# Shaping a minibinder against a DUF2846 protein

The target was a DUF2846 domain-containing protein from Variovorax boronicumulans, possibly just one domain of it. Its site combined strand residues with nearby loops, offering hydrophobic, polar and charged groups.

Target sequence: MTALAGLVLVGCSATGPQFKPVSLGLDEGAVVYVYRNDQFKNSAMSVPVLVDENLVGKLANSGYLAIPVTQGQHLVRLDLKEYRGFAGVPLQAQRGESIYLRLDSSYVESGAVGTRSFRLTRLPEALASPEIALTKDSK

Starting binder, 63 residues: QRDFEEYRNSSSLPKGNESEFQYYAWWLYRRGDKKQLEKFAKKVEPYEEYPELKELLKFFLSN

The predicted pose of the binder on its target:
């Protein structure tokens, strides 16, 4: 039994199944995909994701979340309580739509002190597909 | 805690970056300050370089 190796992997990157698109059985909704590429800096942190102020999951390195939403207005944002700032995307979700948001994180040095920053960017499916295909379910 | 007095009291958009402006808009929204949100949206409107901020402000003013 190799419990130590399992604990290290859970803390660093997503461990769920490989990306698979969600087919909605609902006629009135959309799917929002939020994903994060493999980034060596910041790979140890999972980032909480909120939709309409409800926690929908924590996004690990190389991970994705698939969030069904109703058609209409939604706000997808990162919970950045420990970091000053805002990272969020307002959406007008259309029935049958697949929406792709990429989380980018970076480490910015200012003198002797570094800070992490985060950004959510909406991407067209053509740009997101090859990247998200490499991610694993983060829930 | 920041009080954003310069942003609130300025007649025009003060110098800053889009990230800081988005945070100010979010801070106003969470406080329910629709009057200051409307004022800030008017200050941002002449600027062409902030399309994402404008979308965020429209969302906040509608919700």
């Amino acid at each position: 039994m190799t419990a130590l190796a399992g604990l290290v992997l859970v803390g660093c990157s997503a461990t769920g199944p490989q990306f698979k698109p969600v087919s909605l059985g609902l006629d009135e909704g959309a799917v929002v995909y939020v994903y994060r590429n493999d980034q060596f800096k910041n790979s140890a942190m999972s980032v909480p994701v909120l939709v309409d102020e409800n926690l929908v999951g924590k996004l690990a390195n190389s991970g994705y979340l698939a969030i069904p939403v109703t058609q209409g207005q939604h706000l997808v944002r990162l919970d950045l309580k420990e970091y000053r700032g805002f990272a969020g995307v307002p959406l007008q979700a259309q029935r049958g739509e697949s929406i792709y948001l990429r989380l980018d994180s970076s480490y910015v040095e200012s003198g002797a002190v570094g800070t992490r920053s985060f950004r959510l960017t909406r991407l067209p499916e053509a740009l997101a597909s090859p990247e998200i295909a490499l991610t694993k379910d983060s829930k | 805690q920041r009080d954003f007095e310069e942003y609130r009291n300025s007649s025009s958009l003060p110098k800053g970056n889009e990230s800081e402006f988005q945070y100010y808009a979010w801070w106003l929204y969470r406080r329910g300050d629709k009057k200051q949100l409307e004022k800030f949206a008017k200050k941002v409107e002449p600027y062409e370089e902030y399309p994402e901020l404008k979308e965020l402000l429209k969302f906040f003013l509608s919700n």

The target's strands contributed Q73, H74, L75, R77, P90 and R119, and its loops added E53, R84, G85 and F86. The binder faced them mainly with helices 2 and 4. All structures and binding outcomes here came from a prediction model, and none was measured experimentally.

Each mutant was built on, and compared with, the best design so far, called the baseline. Swaps always refer to binder residues.

## Helix 2 and its neighbours

The first mutant, W26Y/Y29W, left the modelled interface about level. Binder W26 had rested against target R77 and F86. Tyrosine kept both contacts and added hydrogen bonds to target E53 and R77, while W29 reached target E53 and L75, where Y29 had made no steady contact. Target F86 also traded binder Y23 for Q22. The extra contacts brought no clear gain, and the baseline stayed.

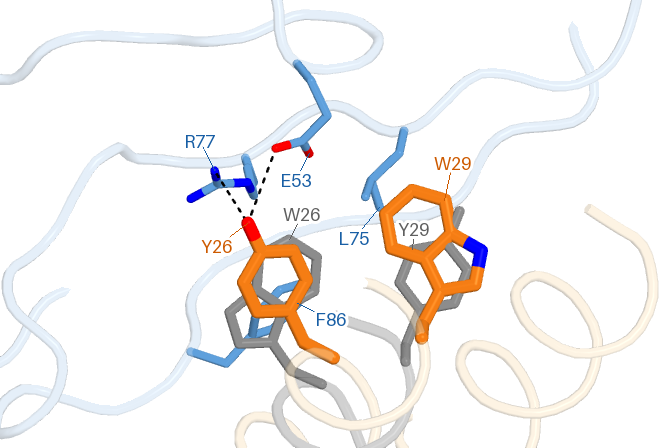
W26Y/Y29W near target E53, L75, R77 and F86, with old side chains gray, new ones orange and target residues blue. The close-ups each come from a single predicted structure, whose polar contacts are dashed; the text follows the consensus of the predictions, so the two can differ.

With Q22L/Y23F/F59T, the predicted effect was strongly negative, and the model could not place the binder reliably. Binder Q22 had only grazed target F86, while Y23 lay against G85 and F86. Binder F59 had covered target Q73, H74, L75 and P90, a patch probably too broad for a small threonine.

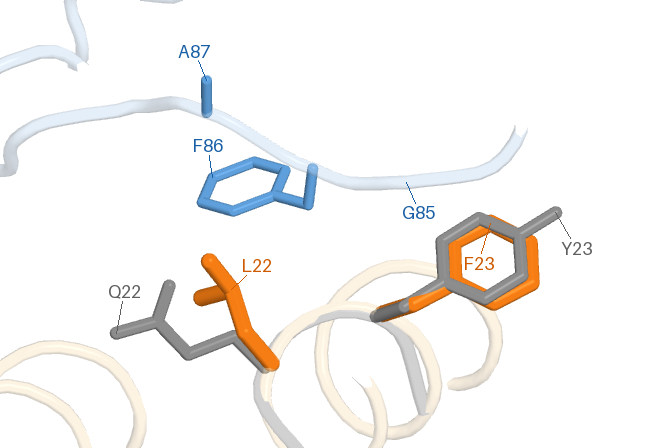
Q22L and Y23F overlaid on the baseline pose, near target G85, F86 and A87.

R30L/F59R made the modelled interface deteriorate sharply, leaving the docking uncertain. Leucine could not replace binder R30's salt bridge to target E53, and arginine put a charge where F59 had met target L75 and P90. Either could have been costly.

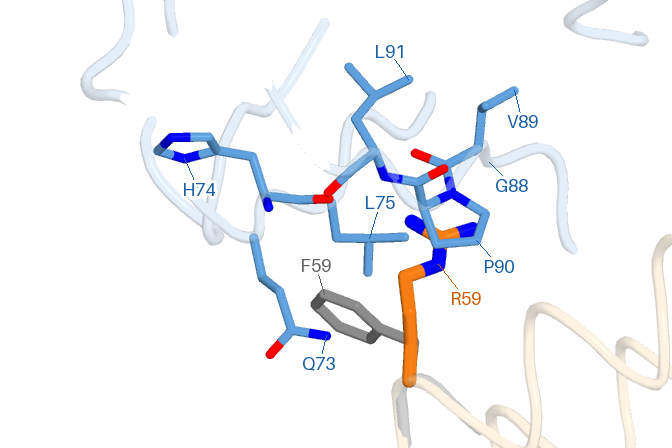
F59R overlaid on the baseline pose, near target Q73, H74, L75 and P90.

R2K/W26F/R30K had a large negative predicted effect, with no dependable binding geometry. Binder R2 had sat beside the like-charged target R84, W26 against R77 and F86, and R30 opposite E53. All three swaps kept their chemical class, so reach and shape may have mattered.

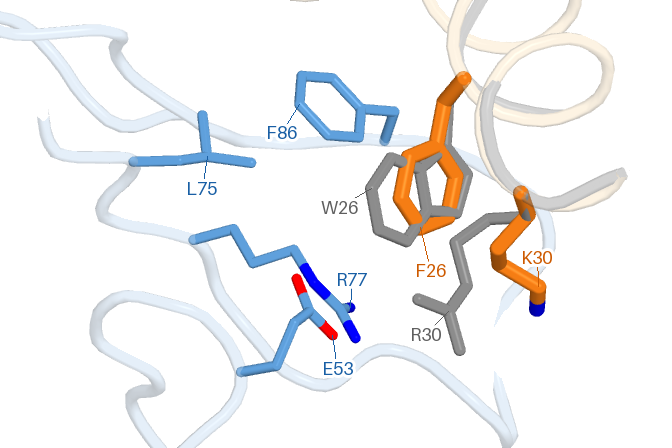
W26F and R30K overlaid on the baseline pose, near target E53, R77 and F86.

## Helix 4 and the strand surface

Under E52R/F60R, the modelled interface deteriorated badly and its arrangement became unclear. Binder E52 had formed a salt bridge with target R119, and F60 had leaned on target F86. The swaps reversed the first residue's charge and put a charge in place of the second's nonpolar ring.

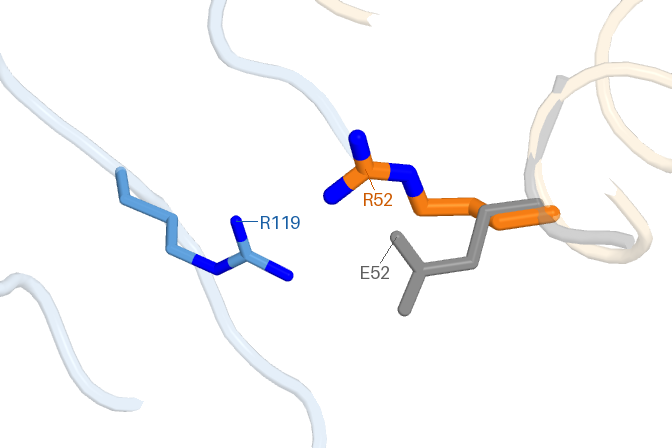
E52R overlaid on the baseline pose, beside target R119.

The predicted effect of W26F/E52R/L56V was also heavily negative, although this complex could be inspected. Binder F26 still touched target R77 and F86, V56 retained L56's contacts with target F86 and P90, and Q22 replaced Y23 against F86. Binder R52 hydrogen-bonded to the backbone of target L120 but sat close to R119. Turning a salt bridge into repulsion was a plausible cause, though it was not tested alone.

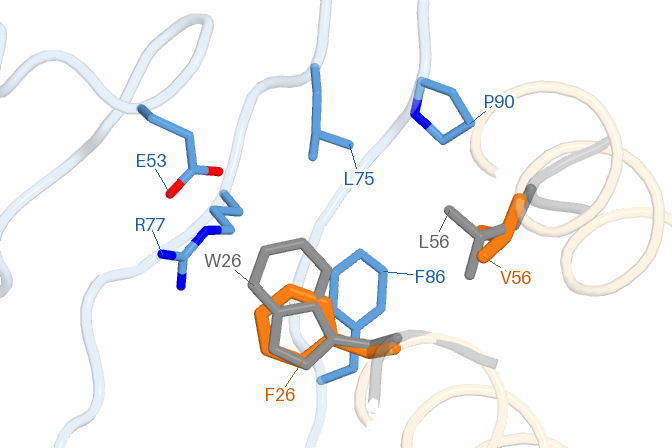
W26F and L56V near target L75, R77, F86 and P90.

Y23W/L56F/F59I brought a steep deterioration in the modelled interface, and no trustworthy placement. It enlarged the binder side chains that had met target G85, F86 and P90, while removing the ring beside target L75. Redistributing hydrophobic bulk may have spoiled the fit.

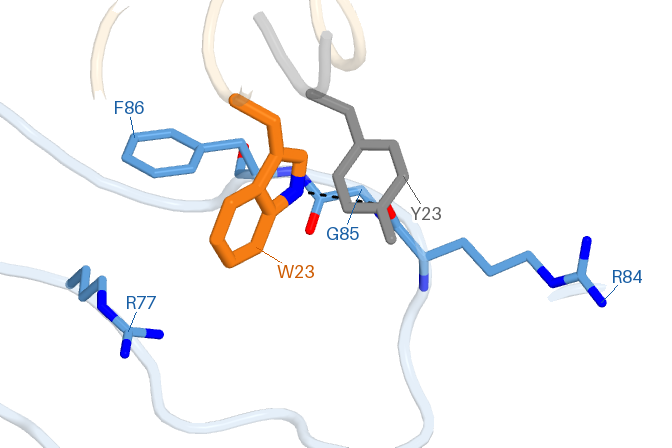
Y23W near target R77, R84, G85 and F86.

For R30L/E55Y, the predicted effect was severely negative, with the binder's position unresolved. Binder E55 had only brushed target P90, whereas R30 had paired with target E53. Both mutants carrying R30L fared poorly, hinting that this pair helped the starting design, but each included another swap.

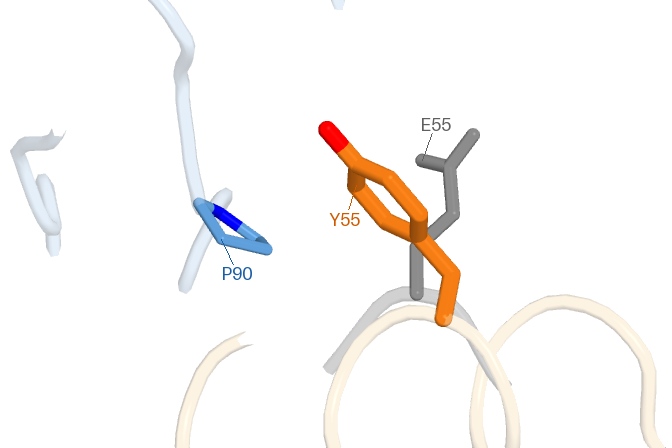
E55Y beside target P90.

## The R84–F86 loop and the adjoining hydrophobic patch

N17I/E20D/Y23E improved the modelled interface and became the baseline. Binder E20 had lacked a steady contact, but the shorter D20 formed a salt bridge with target R84. Binder E23 stayed against target G85 and hydrogen-bonded to its backbone, giving up Y23's contact with F86. Binder Q22 settled against target F86 as F60 drew away, and W26 gained a contact with target E53. Position 17 made no steady contact before or after. The acids seemed well suited to a loop offering an arginine and an accessible backbone, though no swap could be credited individually.

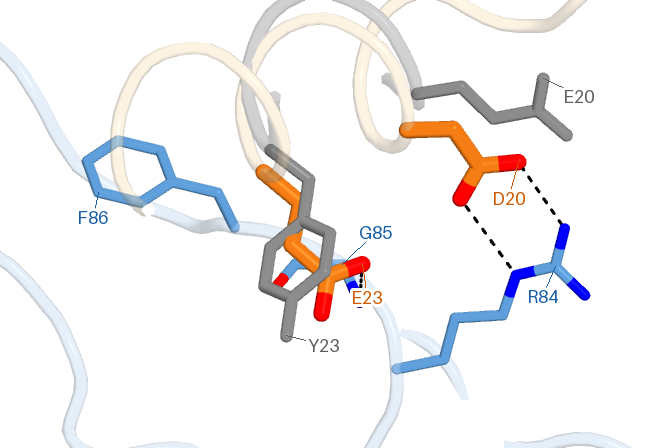
E20D and Y23E near target R84, G85 and F86.

Next came E52A/L56I/F60L, whose predicted effect was strongly negative and whose docking was unreliable. Alanine removed the acid that had paired with target R119, and isoleucine changed the branching at the contact with target F86 and P90. Binder F60 had by then only skimmed target L75 and F86, making it a less obvious suspect.

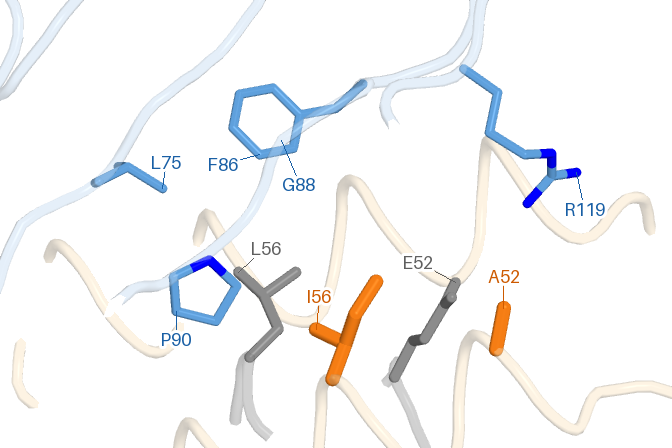
E52A and L56I near target L75, F86, P90 and R119.

The modelled interface deteriorated greatly with E23Q/L56Y, which yielded no convincing complex. Glutamine removed the charge from the binder residue bonded to target G85. Tyrosine may have been too bulky for the space L56 had filled beside target F86 and P90.

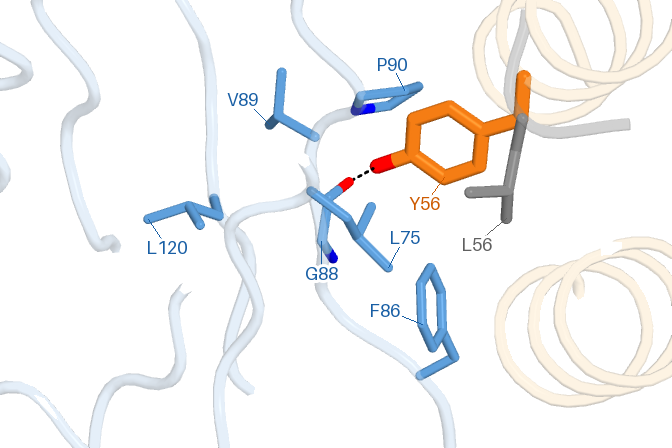
L56Y near target L75, F86 and P90.

W26N/L56R had a deeply negative predicted effect, and the binder's orientation became uncertain. Binder W26 and L56 had both touched target F86. A small amide and a charged side chain probably made poor partners for that ring.

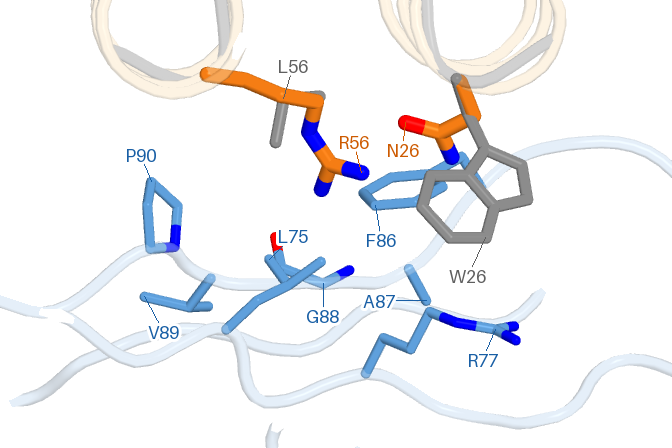
W26N and L56R overlaid on the baseline pose, near target R77, F86 and P90.

## The polar contacts around the patch

With Q22F/E52D/N63E, the modelled interface deteriorated drastically, and no placement was credible. Binder Q22 had touched target F86, and N63 had hydrogen-bonded to target Q73. Aspartate kept the charge at binder position 52 but may have been too short to reach target R119.

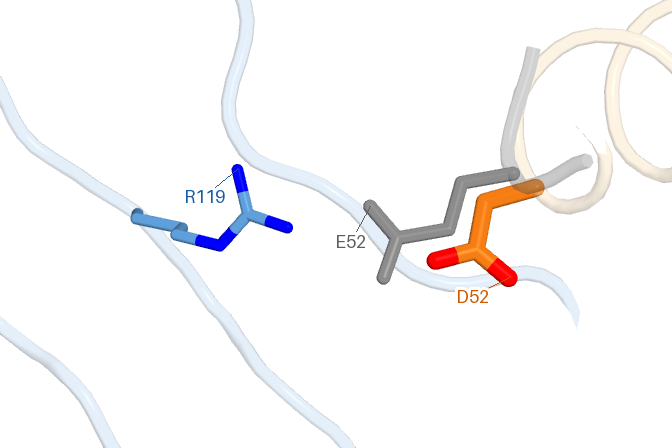
E52D overlaid on the baseline pose, beside target R119.

W26E/E52D/F60W likewise had a large negative predicted effect, without a well-defined complex. Besides shortening the partner of target R119 and enlarging the marginal binder F60, it replaced the ring against target E53, R77 and F86 with an acid. Glutamate might have suited R77, but could have repelled E53 and covered less of F86.

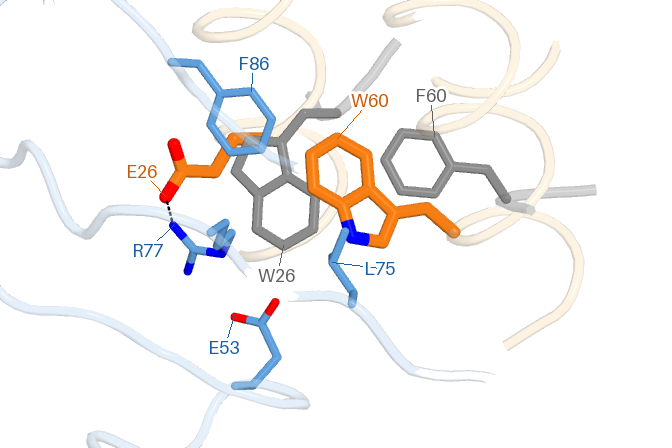
W26E and F60W near target E53, L75, R77 and F86.

F21Y/W26Y/E48P was essentially neutral in its predicted effect and was not kept. Binder Y26 preserved tryptophan's contacts and added hydrogen bonds to target E53 and R77. Positions 21 and 48 had no steady target contact in either form. Why the new bonds brought no gain was unclear.

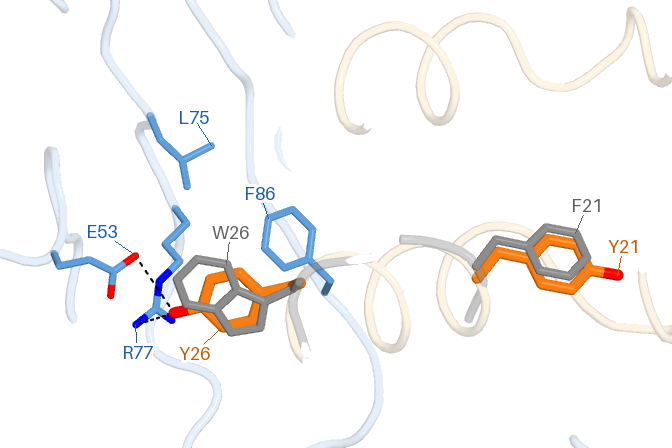
F21Y and W26Y, shown with target E53, L75, R77 and F86.

## The surface from Q73 to F86

L56D/F59W/F60I caused a major deterioration of the modelled interface, leaving the binding mode in doubt. Aspartate placed a charge where binder L56 had met target F86 and P90. Tryptophan demanded more room than F59 along target Q73, H74 and L75, and isoleucine replaced the lightly engaged F60.

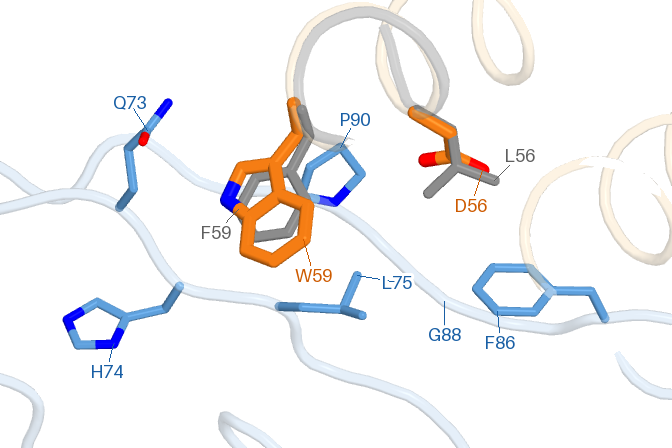
L56D and F59W overlaid on the baseline pose, near target Q73, L75, F86 and P90.

The predicted effect of E23V/E52I/L56M was sharply negative, and the model found no secure fit. Valine and isoleucine could not recreate the side-chain hydrogen bond to target G85 or the salt bridge to target R119. Those losses could have masked whatever methionine did beside target F86 and P90.

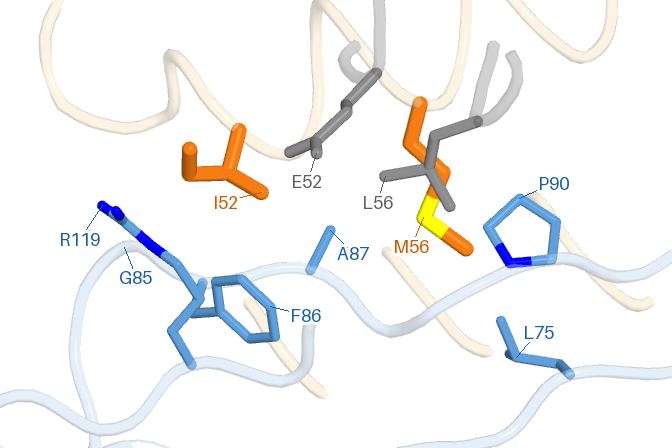
E52I and L56M near target F86, P90 and R119.

W26Y/Y29W, tried again on the newer baseline, improved the modelled interface and was carried forward. Binder Y26 kept W26's contacts with target E53, R77 and F86, and its hydroxyl allowed hydrogen bonds to the first two. Binder W29 reached target E53 and L75, which Y29 had not steadily touched. The pair had been neutral on the starting design, so its benefit apparently depended on the N17I/E20D/Y23E background, though the similar contacts did not reveal why.

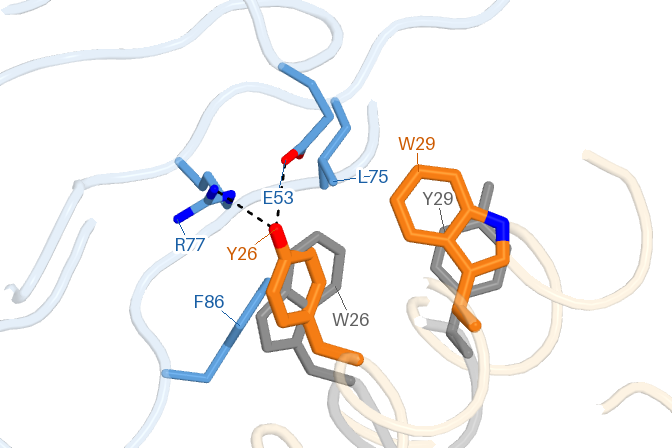
W26Y/Y29W near target E53, L75, R77 and F86.

Q1N/E23Y/L56K made the modelled interface deteriorate severely, with no reliable docking. Binder Q1 had made no steady contact. Position 23 reverted to tyrosine, which had not bonded to target G85's backbone in the starting design, and lysine brought a charge to the nonpolar contact with target F86 and P90.

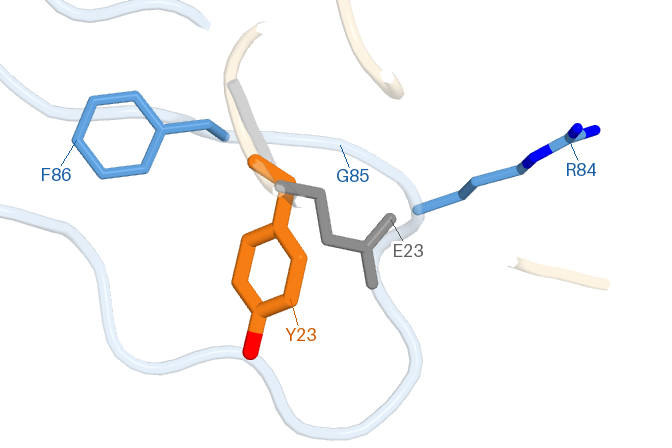
E23Y near target R84, G85 and F86.

## What this target wants from a binder

The best design combined N17I/E20D/Y23E with W26Y/Y29W. Its modelled interface was greatly improved over the start and was predicted with confidence.

Final binder: QRDFEEYRNSSSLPKGIESDFQEYAYWLWRRGDKKQLEKFAKKVEPYEEYPELKELLKFFLSN

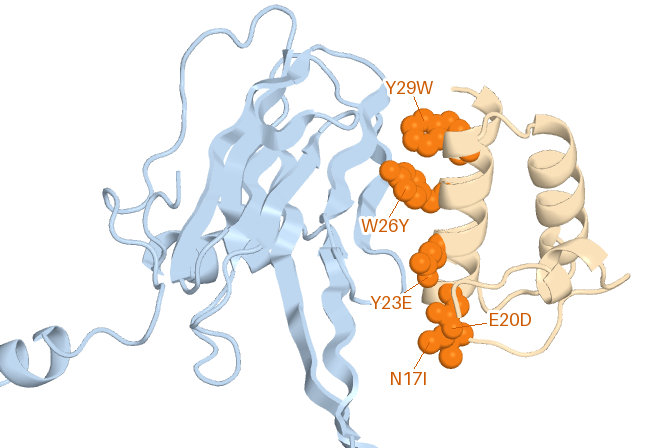
The final complex, with the target pale blue, the binder pale orange and side chains differing from the start as orange spheres.

Along the target's loop, the predictions favored binder acids: D20 for target R84 and E23 for the backbone of G85. Binder Q22 lay against target F86, and S19 shared a backbone hydrogen bond with it. Nearby, they favored an aromatic hydrogen-bonder, Y26, for target E53 and R77, together with a broad ring, W29, over target E53 and L75.

On helix 4, the predictions favored keeping E52 opposite target R119, a medium-sized nonpolar L56 against F86 and P90, and F59 across Q73, H74, L75 and P90. Binder N63 added a hydrogen bond to target Q73.

They disfavored charges at binder positions 56 and 59, a positive charge facing target R119, and loss of the ring at position 26. Every mutant altering 52, 56 or 59 did far worse in the model, even with conservative swaps. Because swaps always came in groups, these preferences remained inferences about combinations.